# Side-chain recognition between a minibinder and an SMI1/KNR4 family protein

The target, an SMI1/KNR4 family protein from Nocardia cyriacigeorgica: MTSTHTATYATLAERLISLDMISPDTAQEVLDEAVDRQHEELDGEELSYALTYFGVAIAVYAESVEDEDLESAYASMLDDAATCTGGTMTIGDVTLTTDSDGSDMLRFVCNGETFEWLLDHDWGGLDHMGIWDQMPLLDPGNGKAFLAIEQEQSGESFFVLATDEQARVLIEEFGVRLELDED

The starting minibinder: PSEPERRIARFIDEAFERQRGRVERGEPVDPRVATREARRAAKRAFVEPDPALRGLVLKYLRKFMKALKRLV

Structure prediction before any mutation:
Amino acid sequence: MTSTHTATYATLAERLISLDMISPDTAQEVLDEAVDRQHEELDGEELSYALTYFGVAIAVYAESVEDEDLESAYASMLDDAATCTGGTMTIGDVTLTTDSDGSDMLRFVCNGETFEWLLDHDWGGLDHMGIWDQMPLLDPGNGKAFLAIEQEQSGESFFVLATDEQARVLIEEFGVRLELDED
Amino acid sequence: PSEPERRIARFIDEAFERQRGRVERGEPVDPRVATREARRAAKRAFVEPDPALRGLVLKYLRKFMKALKRLV
């Protein structure tokens, strides 16, 4: 029920710059793409996608993914997360294998550390629950954290990269429904 | 909320209350294992009959796992 706050590409761009979350060049690129819509109200998933377009969030899409495409889909998602950090997080050696008990294991290296995520693929696409459980545990290497946006209607998942202070501004001024823990 | 959302919320709440009962009896409860079980049951009850409900089921499974992590 957070969709009561209003935002536009223009107001969001201005605030993200002042929060030091994006550069003015990045803001202008996004505004140029949204030229006819930069003053239209954003709410719900439109606001979440706008944050993704500004490069301060990633999206994990709900669409079906064939088993042979899962590994590359996870690699692409992790690459999006790395890109969101602006270079302080590197991802490598992404592999997806099936254990002897039928569970799938996603293995990758993040900033020199090996990660292993136990995932389920019985819903016909990426494991959104596993990603949600594990994504906030990655260290972006820049003092920020990946914070999940509360899911309302679609199967899409979104994660904002922000400091605690940046996250509070997004909640209070734009109504972004970030899931905050007492970390 | 819509009627399907209410049914999903009730289903997940009942699953959570079963885990709360186990915790109260001193039985071991692993939030990830419990969530995987709830996910499988909710898939059969809601997602298989109506794939459009996937997002709503995920919403309540997130709440389930967060609540269970606090409980244990």
């Amino acid at each position: 029920m957070t969709s009561t706050h209003t935002a536009t590409y223009a107001t969001l761009a201005e605030r993200l710059i002042s929060l030091d979350m994006i550069s003015p060049d990045t803001a202008q690129e996004v505004l140029d793409e949204a030229v006819d819509r930069q003053h239209e109200e954003l709410d719900g998933e439109e606001l979440s996608y706008a944050l993704t377009y500004f490069g301060v969030a990633i999206a994990v899409y709900a669409e079906s993914v064939e088993d042979e495409d899962l590994e590359s889909a996870y690699a692409s998602m992790l690459d999006d997360a790395a890109t969101c950090t602006g270079g302080t997080m590197t991802i490598g050696d992404v592999t997806l294998t099936t254990d002897s008990d039928g569970s799938d294991m996603l293995r990758f290296v993040c900033n020199g550390e090996t990660f292993e995520w136990l995932l389920d693929h019985d819903w016909g696409g990426l494991d959104h629950m596993g990603i949600w459980d594990q994504m906030p545990l990655l260290d972006p290497g820049n003092g920020k954290a990946f914070l999940a946006i509360e899911q309302e209607q679609s199967g899409e998942s979104f994660f904002v990269l922000a400091t605690d202070e940046q996250a509070r501004v997004l909640i209070e001024e734009f109504g972004v429904r970030l899931e905050l823990d007492e970390d | 909320p819509s009627e399907p959302e209410r049914r999903i919320a009730r289903f997940i709440d009942e699953a959570f209350e079963r885990q709360r009962g186990r915790v109260e009896r001193g039985e071991p409860v692993d939030p990830r294992v419990a969530t995987r079980e709830a996910r499988r049951a909710a898939k059969r009850a809601f997602v298989e009959p109506d794939p459009a409900l996937r997002g709503l089921v995920l919403k309540y499974l997130r709440k389930f796992m967060k609540a269970l992590k606090r409980l244990v």

The site on the target combines the nonpolar side chains of Trp123, in a loop, and Met129 and Trp132, in a helix, with the acidic Asp120, Asp122, Asp127, Asp133 and Glu179. A loop from Gln151 to Gly155 adds polar groups. The binder meets this surface with its second helix, which includes positions 32 to 47, and its third, which includes 54 to 69. It is 72 residues long, so every higher number belongs to the target.

The structures and effects on binding described here are a prediction model's estimates, presumably reasonable but never measured. Each candidate is made from, and compared with, the best design so far, called the working design.

1. Lys43→Asn and Lys66→Leu are introduced together, and predicted affinity falls sharply. In the starting design, Lys43 hydrogen-bonds to the target backbone at Asp122 and lies against Trp123, while Lys66 rests on Trp132. The candidate cannot be placed reliably on the target, so its new contacts are unknown and neither mutation can be singled out. Both lysines stay.

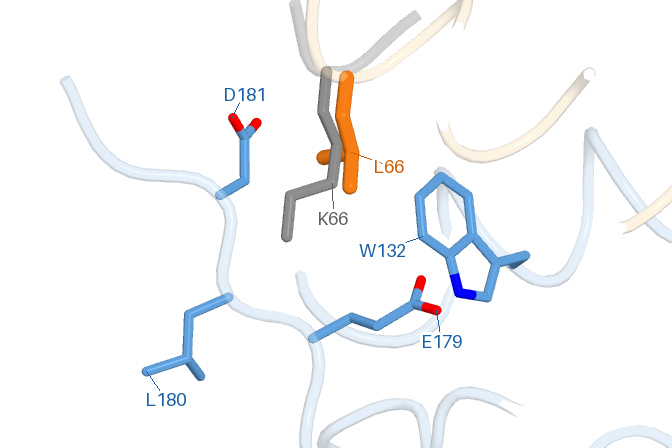
Lys66→Leu near target Trp132 and Glu179, with the old side chain in gray, the new one in orange and target residues in blue. Dashes in these pictures mark polar contacts in a single prediction; some don't hold up in repeat predictions, and the text doesn't count them.

2. With Arg54→Lys and Arg62→Lys, both in the third helix, predicted affinity rises. Lys54 still leans on Trp123 but lacks the arginine's hydrogen bond to its backbone. Lys62 keeps contact with Trp132 and a hydrogen bond to Gln151, and newly touches Met129, while giving up hydrogen bonds to Ile149 and Ser157 and a salt bridge to Glu179. Leu58 also leaves Trp123. The added nonpolar contact may help, but the contacts do not readily explain the gain. This candidate becomes the working design.

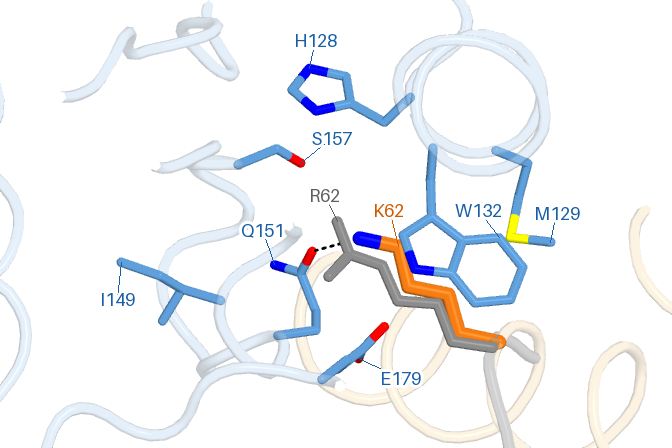
Arg62→Lys among target Met129, Trp132, Gln151 and Glu179.

3. Arg39→Gln, in the second helix, raises predicted affinity. The arginine forms salt bridges with Asp120, Asp122 and Asp127; glutamine surrenders these but stays against Trp123. Nearby, the binder's Arg36 takes over the pairing with Asp127, and Leu58 returns to Trp123, although Met65 slips off Met129. Exposed salt bridges compete with water, and these appear dispensable when a neighbor can partly replace them. Gln39 is carried forward.

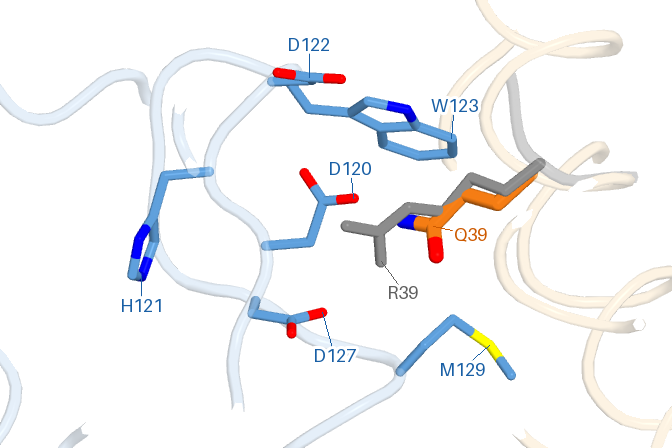
Arg39→Gln beside target Asp120, Asp122, Trp123 and Asp127.

4. Met65→Leu brings a large fall in predicted affinity. Methionine lies against Trp132 and Asp133 on the target helix, and leucine touches both, as well as Met129. Elsewhere, Lys54 and Lys62 gain hydrogen bonds, but Arg36 loses its bond to the Leu118 backbone, Leu58 leaves Gln151 and Lys66 leaves Trp132. The branched side chain may seat the helix differently from the slender, flexible methionine, which is retained.

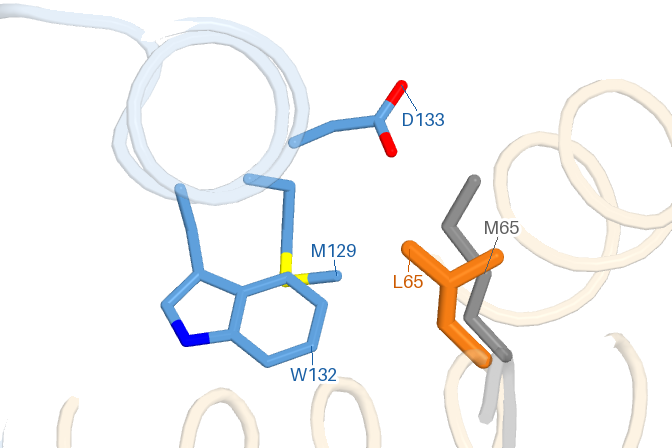
Met65→Leu against target Met129, Trp132 and Asp133.

5. For Arg32→Leu, predicted affinity drops steeply. A salt bridge from the second helix to Asp133 becomes a simple contact between hydrocarbon and carboxylate. That helix gains other contacts, but the third helix loses packing against Gln151 and Gln153. Depriving the acid of a charged partner is a plausible cost, and the working design keeps Arg32.

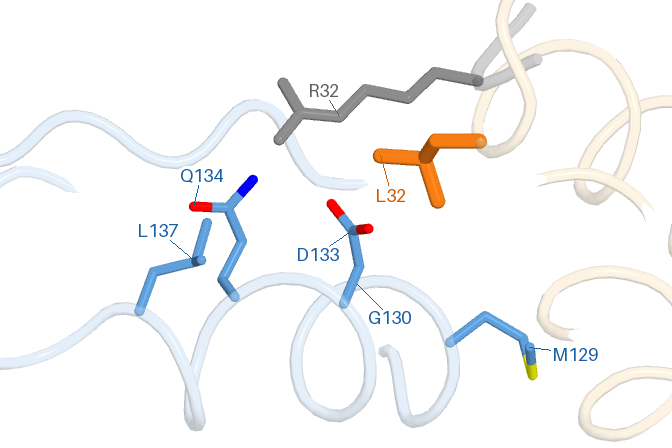
Arg32→Leu near target Met129, Asp133 and Gln134.

6. Combining Arg36→Lys with Leu56→Ala lowers predicted affinity. Lys36 preserves the contact with Asp120 and the salt bridge to Asp127, but not the hydrogen bond to the Leu118 backbone. In the third helix, Ala56 scarcely reaches Gln153, on which the leucine rests. Either loss could outweigh a new contact between Leu58 and Gly155. Neither mutation is kept.

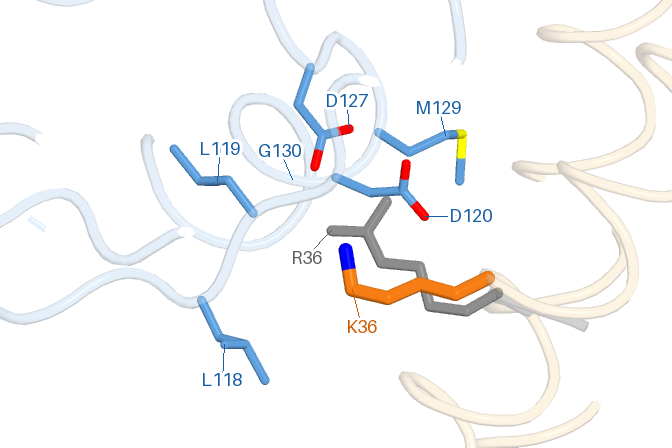
Arg36→Lys beside target Leu118, Asp120 and Asp127.

7. The candidate carrying Gly55→Ala and Lys63→Arg shows a fall in predicted affinity. Gly55 only grazes the Gln151 to Gly155 loop, whereas alanine presses on Gln153. Position 63 has no lasting target contact with either side chain. The second helix picks up some packing, but Arg36 loses its hydrogen bond to Leu118 and its hold on Asp120 and Asp127. The added methyl group may shift the binder, though the pair does not isolate it. The working design is unchanged.

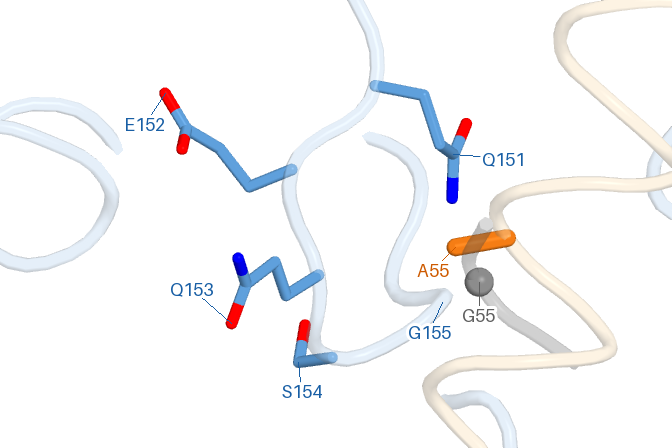
Gly55→Ala next to the target residues Gln151 to Gly155.

8. Met65→Arg sends predicted affinity far down. Arginine keeps the methionine's contacts with Trp132 and Asp133, reaches Met129 and forms a salt bridge to Asp133, while Arg32 loses its own bridge to that acid. The likely result is an exchange of partners that leaves a charged group on a largely nonpolar patch. Met65 stays.

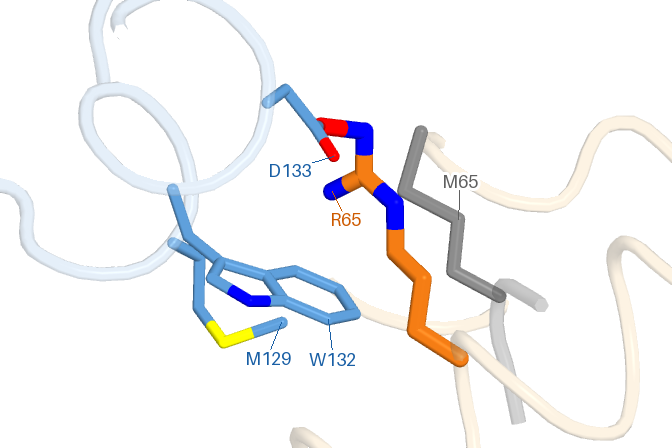
Arg65 from Met65→Arg, with target Met129, Trp132 and Asp133.

9. With Leu61→Asn, in the third helix, predicted affinity falls markedly. Leucine spans Trp123 and Met129, whereas the polar asparagine merely brushes Met129. Met65 gains contact with Met129, but Lys43 loses packing on Asp122 and Lys62 on Gln151. The space between the target's tryptophan and methionine seems to need a nonpolar filling, and the mutation is discarded.

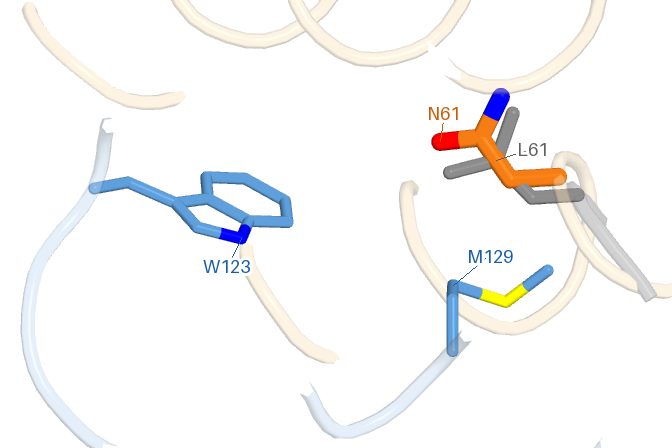
Leu61→Asn by target Trp123 and Met129.

10. Thr35→Ile is paired with Leu56→Lys, and predicted affinity plunges. In the working design, Thr35 is only just in reach of Met129 and Leu56 lies on Gln153. No dependable arrangement of the complex emerges for the candidate, so contacts cannot show which mutation is responsible. Both are dropped.

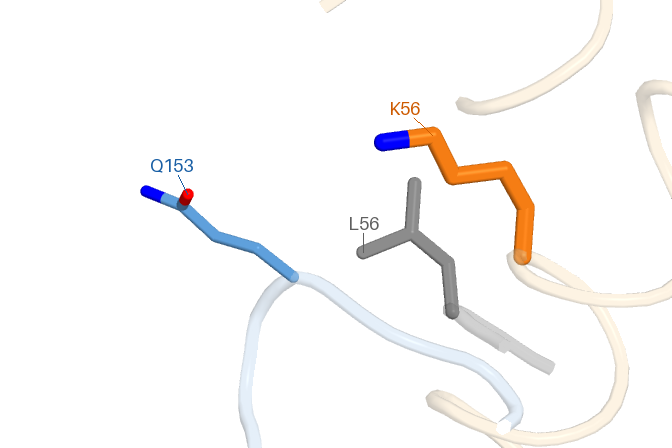
Leu56→Lys beside target Gln153.

11. Gln39→Tyr lowers predicted affinity greatly. Both side chains lie against Trp123, but with tyrosine present, Val57 of the third helix loses its contact with that tryptophan. The bulky ring may disturb the way the two helices share Trp123, although the visible change is small for so large an effect. Glutamine remains.

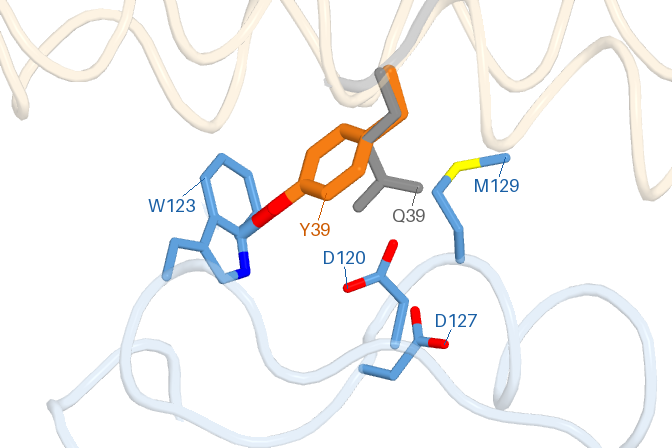
Gln39→Tyr among target Asp120, Trp123, Asp127 and Met129.

12. With Arg36→Ile, predicted affinity rises sharply. Isoleucine gives up the hydrogen bond to the Leu118 backbone and the salt bridge to Asp127, and fits against Leu118 and Asp120. One helical turn away, Arg32 leaves Asp133, takes over both polar interactions and also packs against Leu118. Gln39 loses packing on Trp123, and Leu56 on Gln153. The gain plausibly comes from a division of labor, with isoleucine covering nonpolar surface while Arg32 satisfies the polar groups. Ile36 enters the working design.

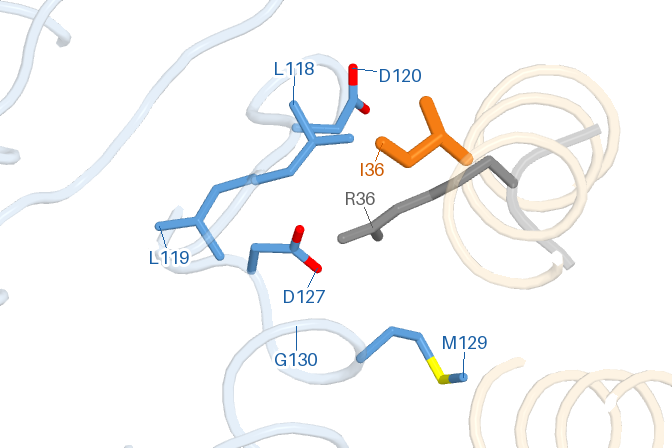
Arg36→Ile near target Leu118, Asp120 and Asp127.

13. Arg32→Gly together with Lys69→Asp causes a steep fall in predicted affinity. Glycine removes the side chain that now engages Leu118 and Asp127, and aspartate reverses the charge that pairs with Asp133. Both are chemically unpromising on an acidic surface, but the modelled placement is too uncertain to reveal new contacts. The candidate is set aside.

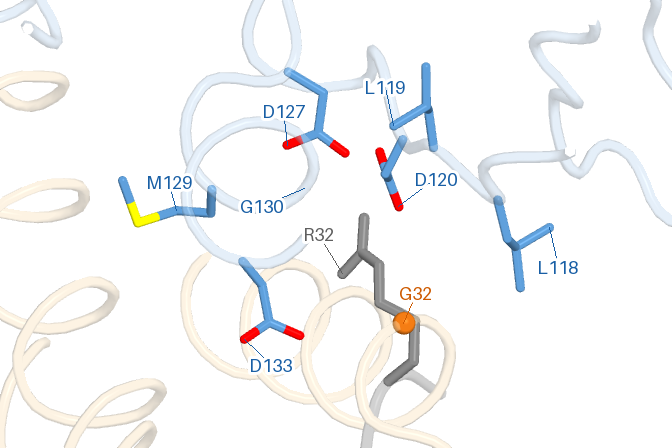
Arg32→Gly with target Leu118, Asp127 and Asp133.

14. When Arg32→Glu accompanies Lys69→Arg, predicted affinity falls a long way. Arg69 maintains the salt bridge to Asp133. Glu32, however, loses the interactions with Leu118 and Asp127 and brings a negative charge close to Asp133, while Gln39 switches its hydrogen bond from Asp127 to Asp120. Charge reversal at position 32 is the likelier cause, though it is not tested alone. Neither mutation is adopted.

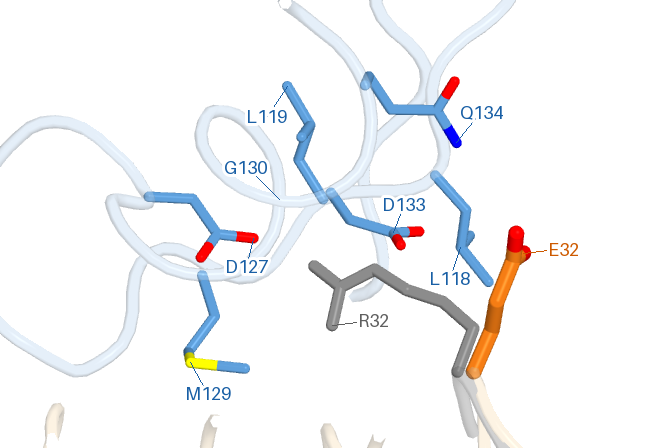
Arg32→Glu near target Leu118, Asp127 and Asp133.

15. Lys62→His with Lys69→Arg reduces predicted affinity substantially. Position 69 again keeps its bridge to Asp133. Lys62 touches Met129, Trp132 and Gln151 and hydrogen-bonds to the last, whereas histidine retains only Trp132. Along the same helix, Lys54 loses a hydrogen bond to the backbone of the target's Ala62, Gly55 loses its backbone bond to Gln153, and Leu58 leaves Gln151. Histidine may lack the necessary reach, although a contribution from Arg69 cannot be excluded. Both lysines are retained.

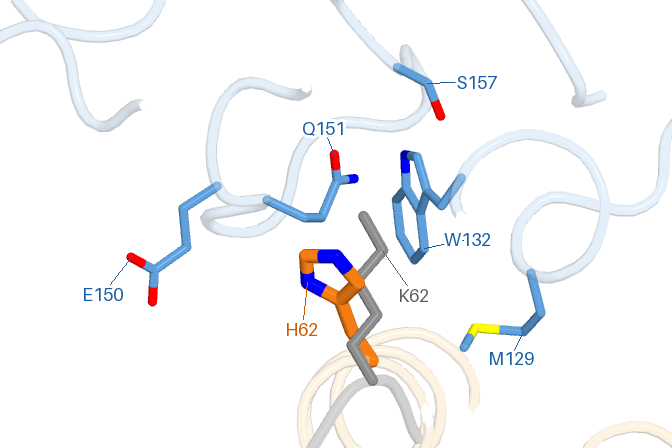
Lys62→His among target Met129, Trp132 and Gln151.

16. After Leu58→Thr, predicted affinity falls heavily. Leucine touches Trp123, His128, Met129 and Gln151, linking the target's helix with two of its loops. The smaller, more polar threonine only skims Trp123 and Met129. Thr35 also loses contact with Met129, and Gln39 and Lys54 lose hydrogen bonds, suggesting that Leu58 helps seat both binder helices. It stays in place.

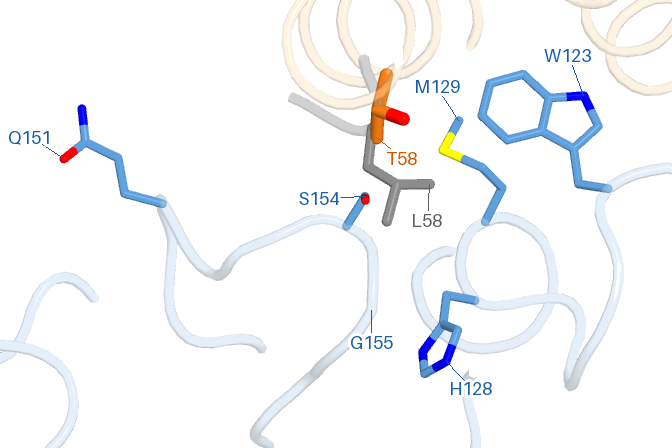
Leu58→Thr amid target Trp123, His128, Met129 and Gln151.

17. Lys66→Glu produces a severe fall in predicted affinity. In the working design, this third-helix lysine lies on Trp132 and forms a salt bridge with Glu179. Glutamate would be expected to repel that acid, but this remains an inference because the candidate has no trustworthy bound structure. The mutation is rejected.

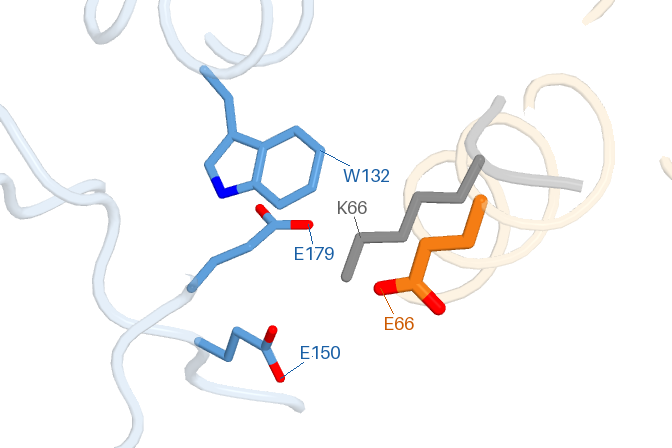
Lys66→Glu beside target Trp132 and Glu179.

The best design overall carries Arg36→Ile, Arg39→Gln, Arg54→Lys and Arg62→Lys. Its interface is modelled with confidence, and its predicted affinity is far above that of the start.

Its sequence: PSEPERRIARFIDEAFERQRGRVERGEPVDPRVATIEAQRAAKRAFVEPDPALKGLVLKYLKKFMKALKRLV

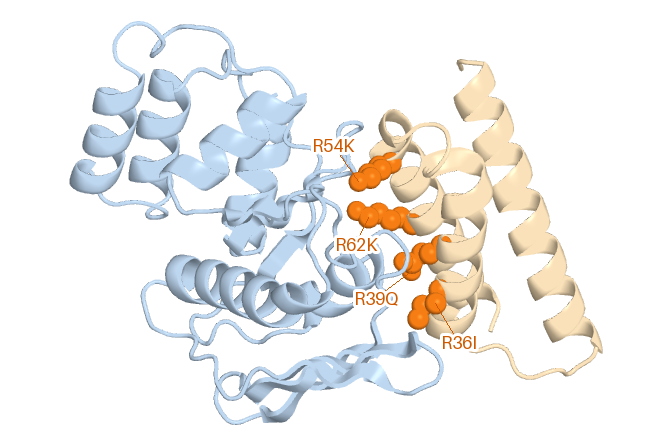
The final complex, with the target in pale blue, the binder in pale orange and the side chains that differ from the start as orange spheres.

Against this target, the predictions favor a nonpolar center on the binder's third helix: leucines at 58 and 61 against Trp123 and Met129, and a flexible methionine at 65 against Met129 and Trp132. Long basic side chains border it. Arg32 pairs with Asp127, Lys66 with Glu179 and Lys69 with Asp133, while Lys43 and Lys62 each combine contact with a tryptophan and a hydrogen bond. Positive charge is not favored everywhere, however. On the second helix, isoleucine at 36 against Leu118 and neutral glutamine at 39 are both preferred to arginine, with Arg32 available to meet Asp127.

The predictions argue against small polar residues at 58 or 61, leucine or arginine at 65, tyrosine at 39, an acid at 66 and loss of the positive charge at 32. Histidine at 62 and the substitutions at 35, 43, 55 and 56 also fare poorly, though only as members of pairs. A salt bridge or added contact is therefore best judged together with what it does to the rest of the modelled interface.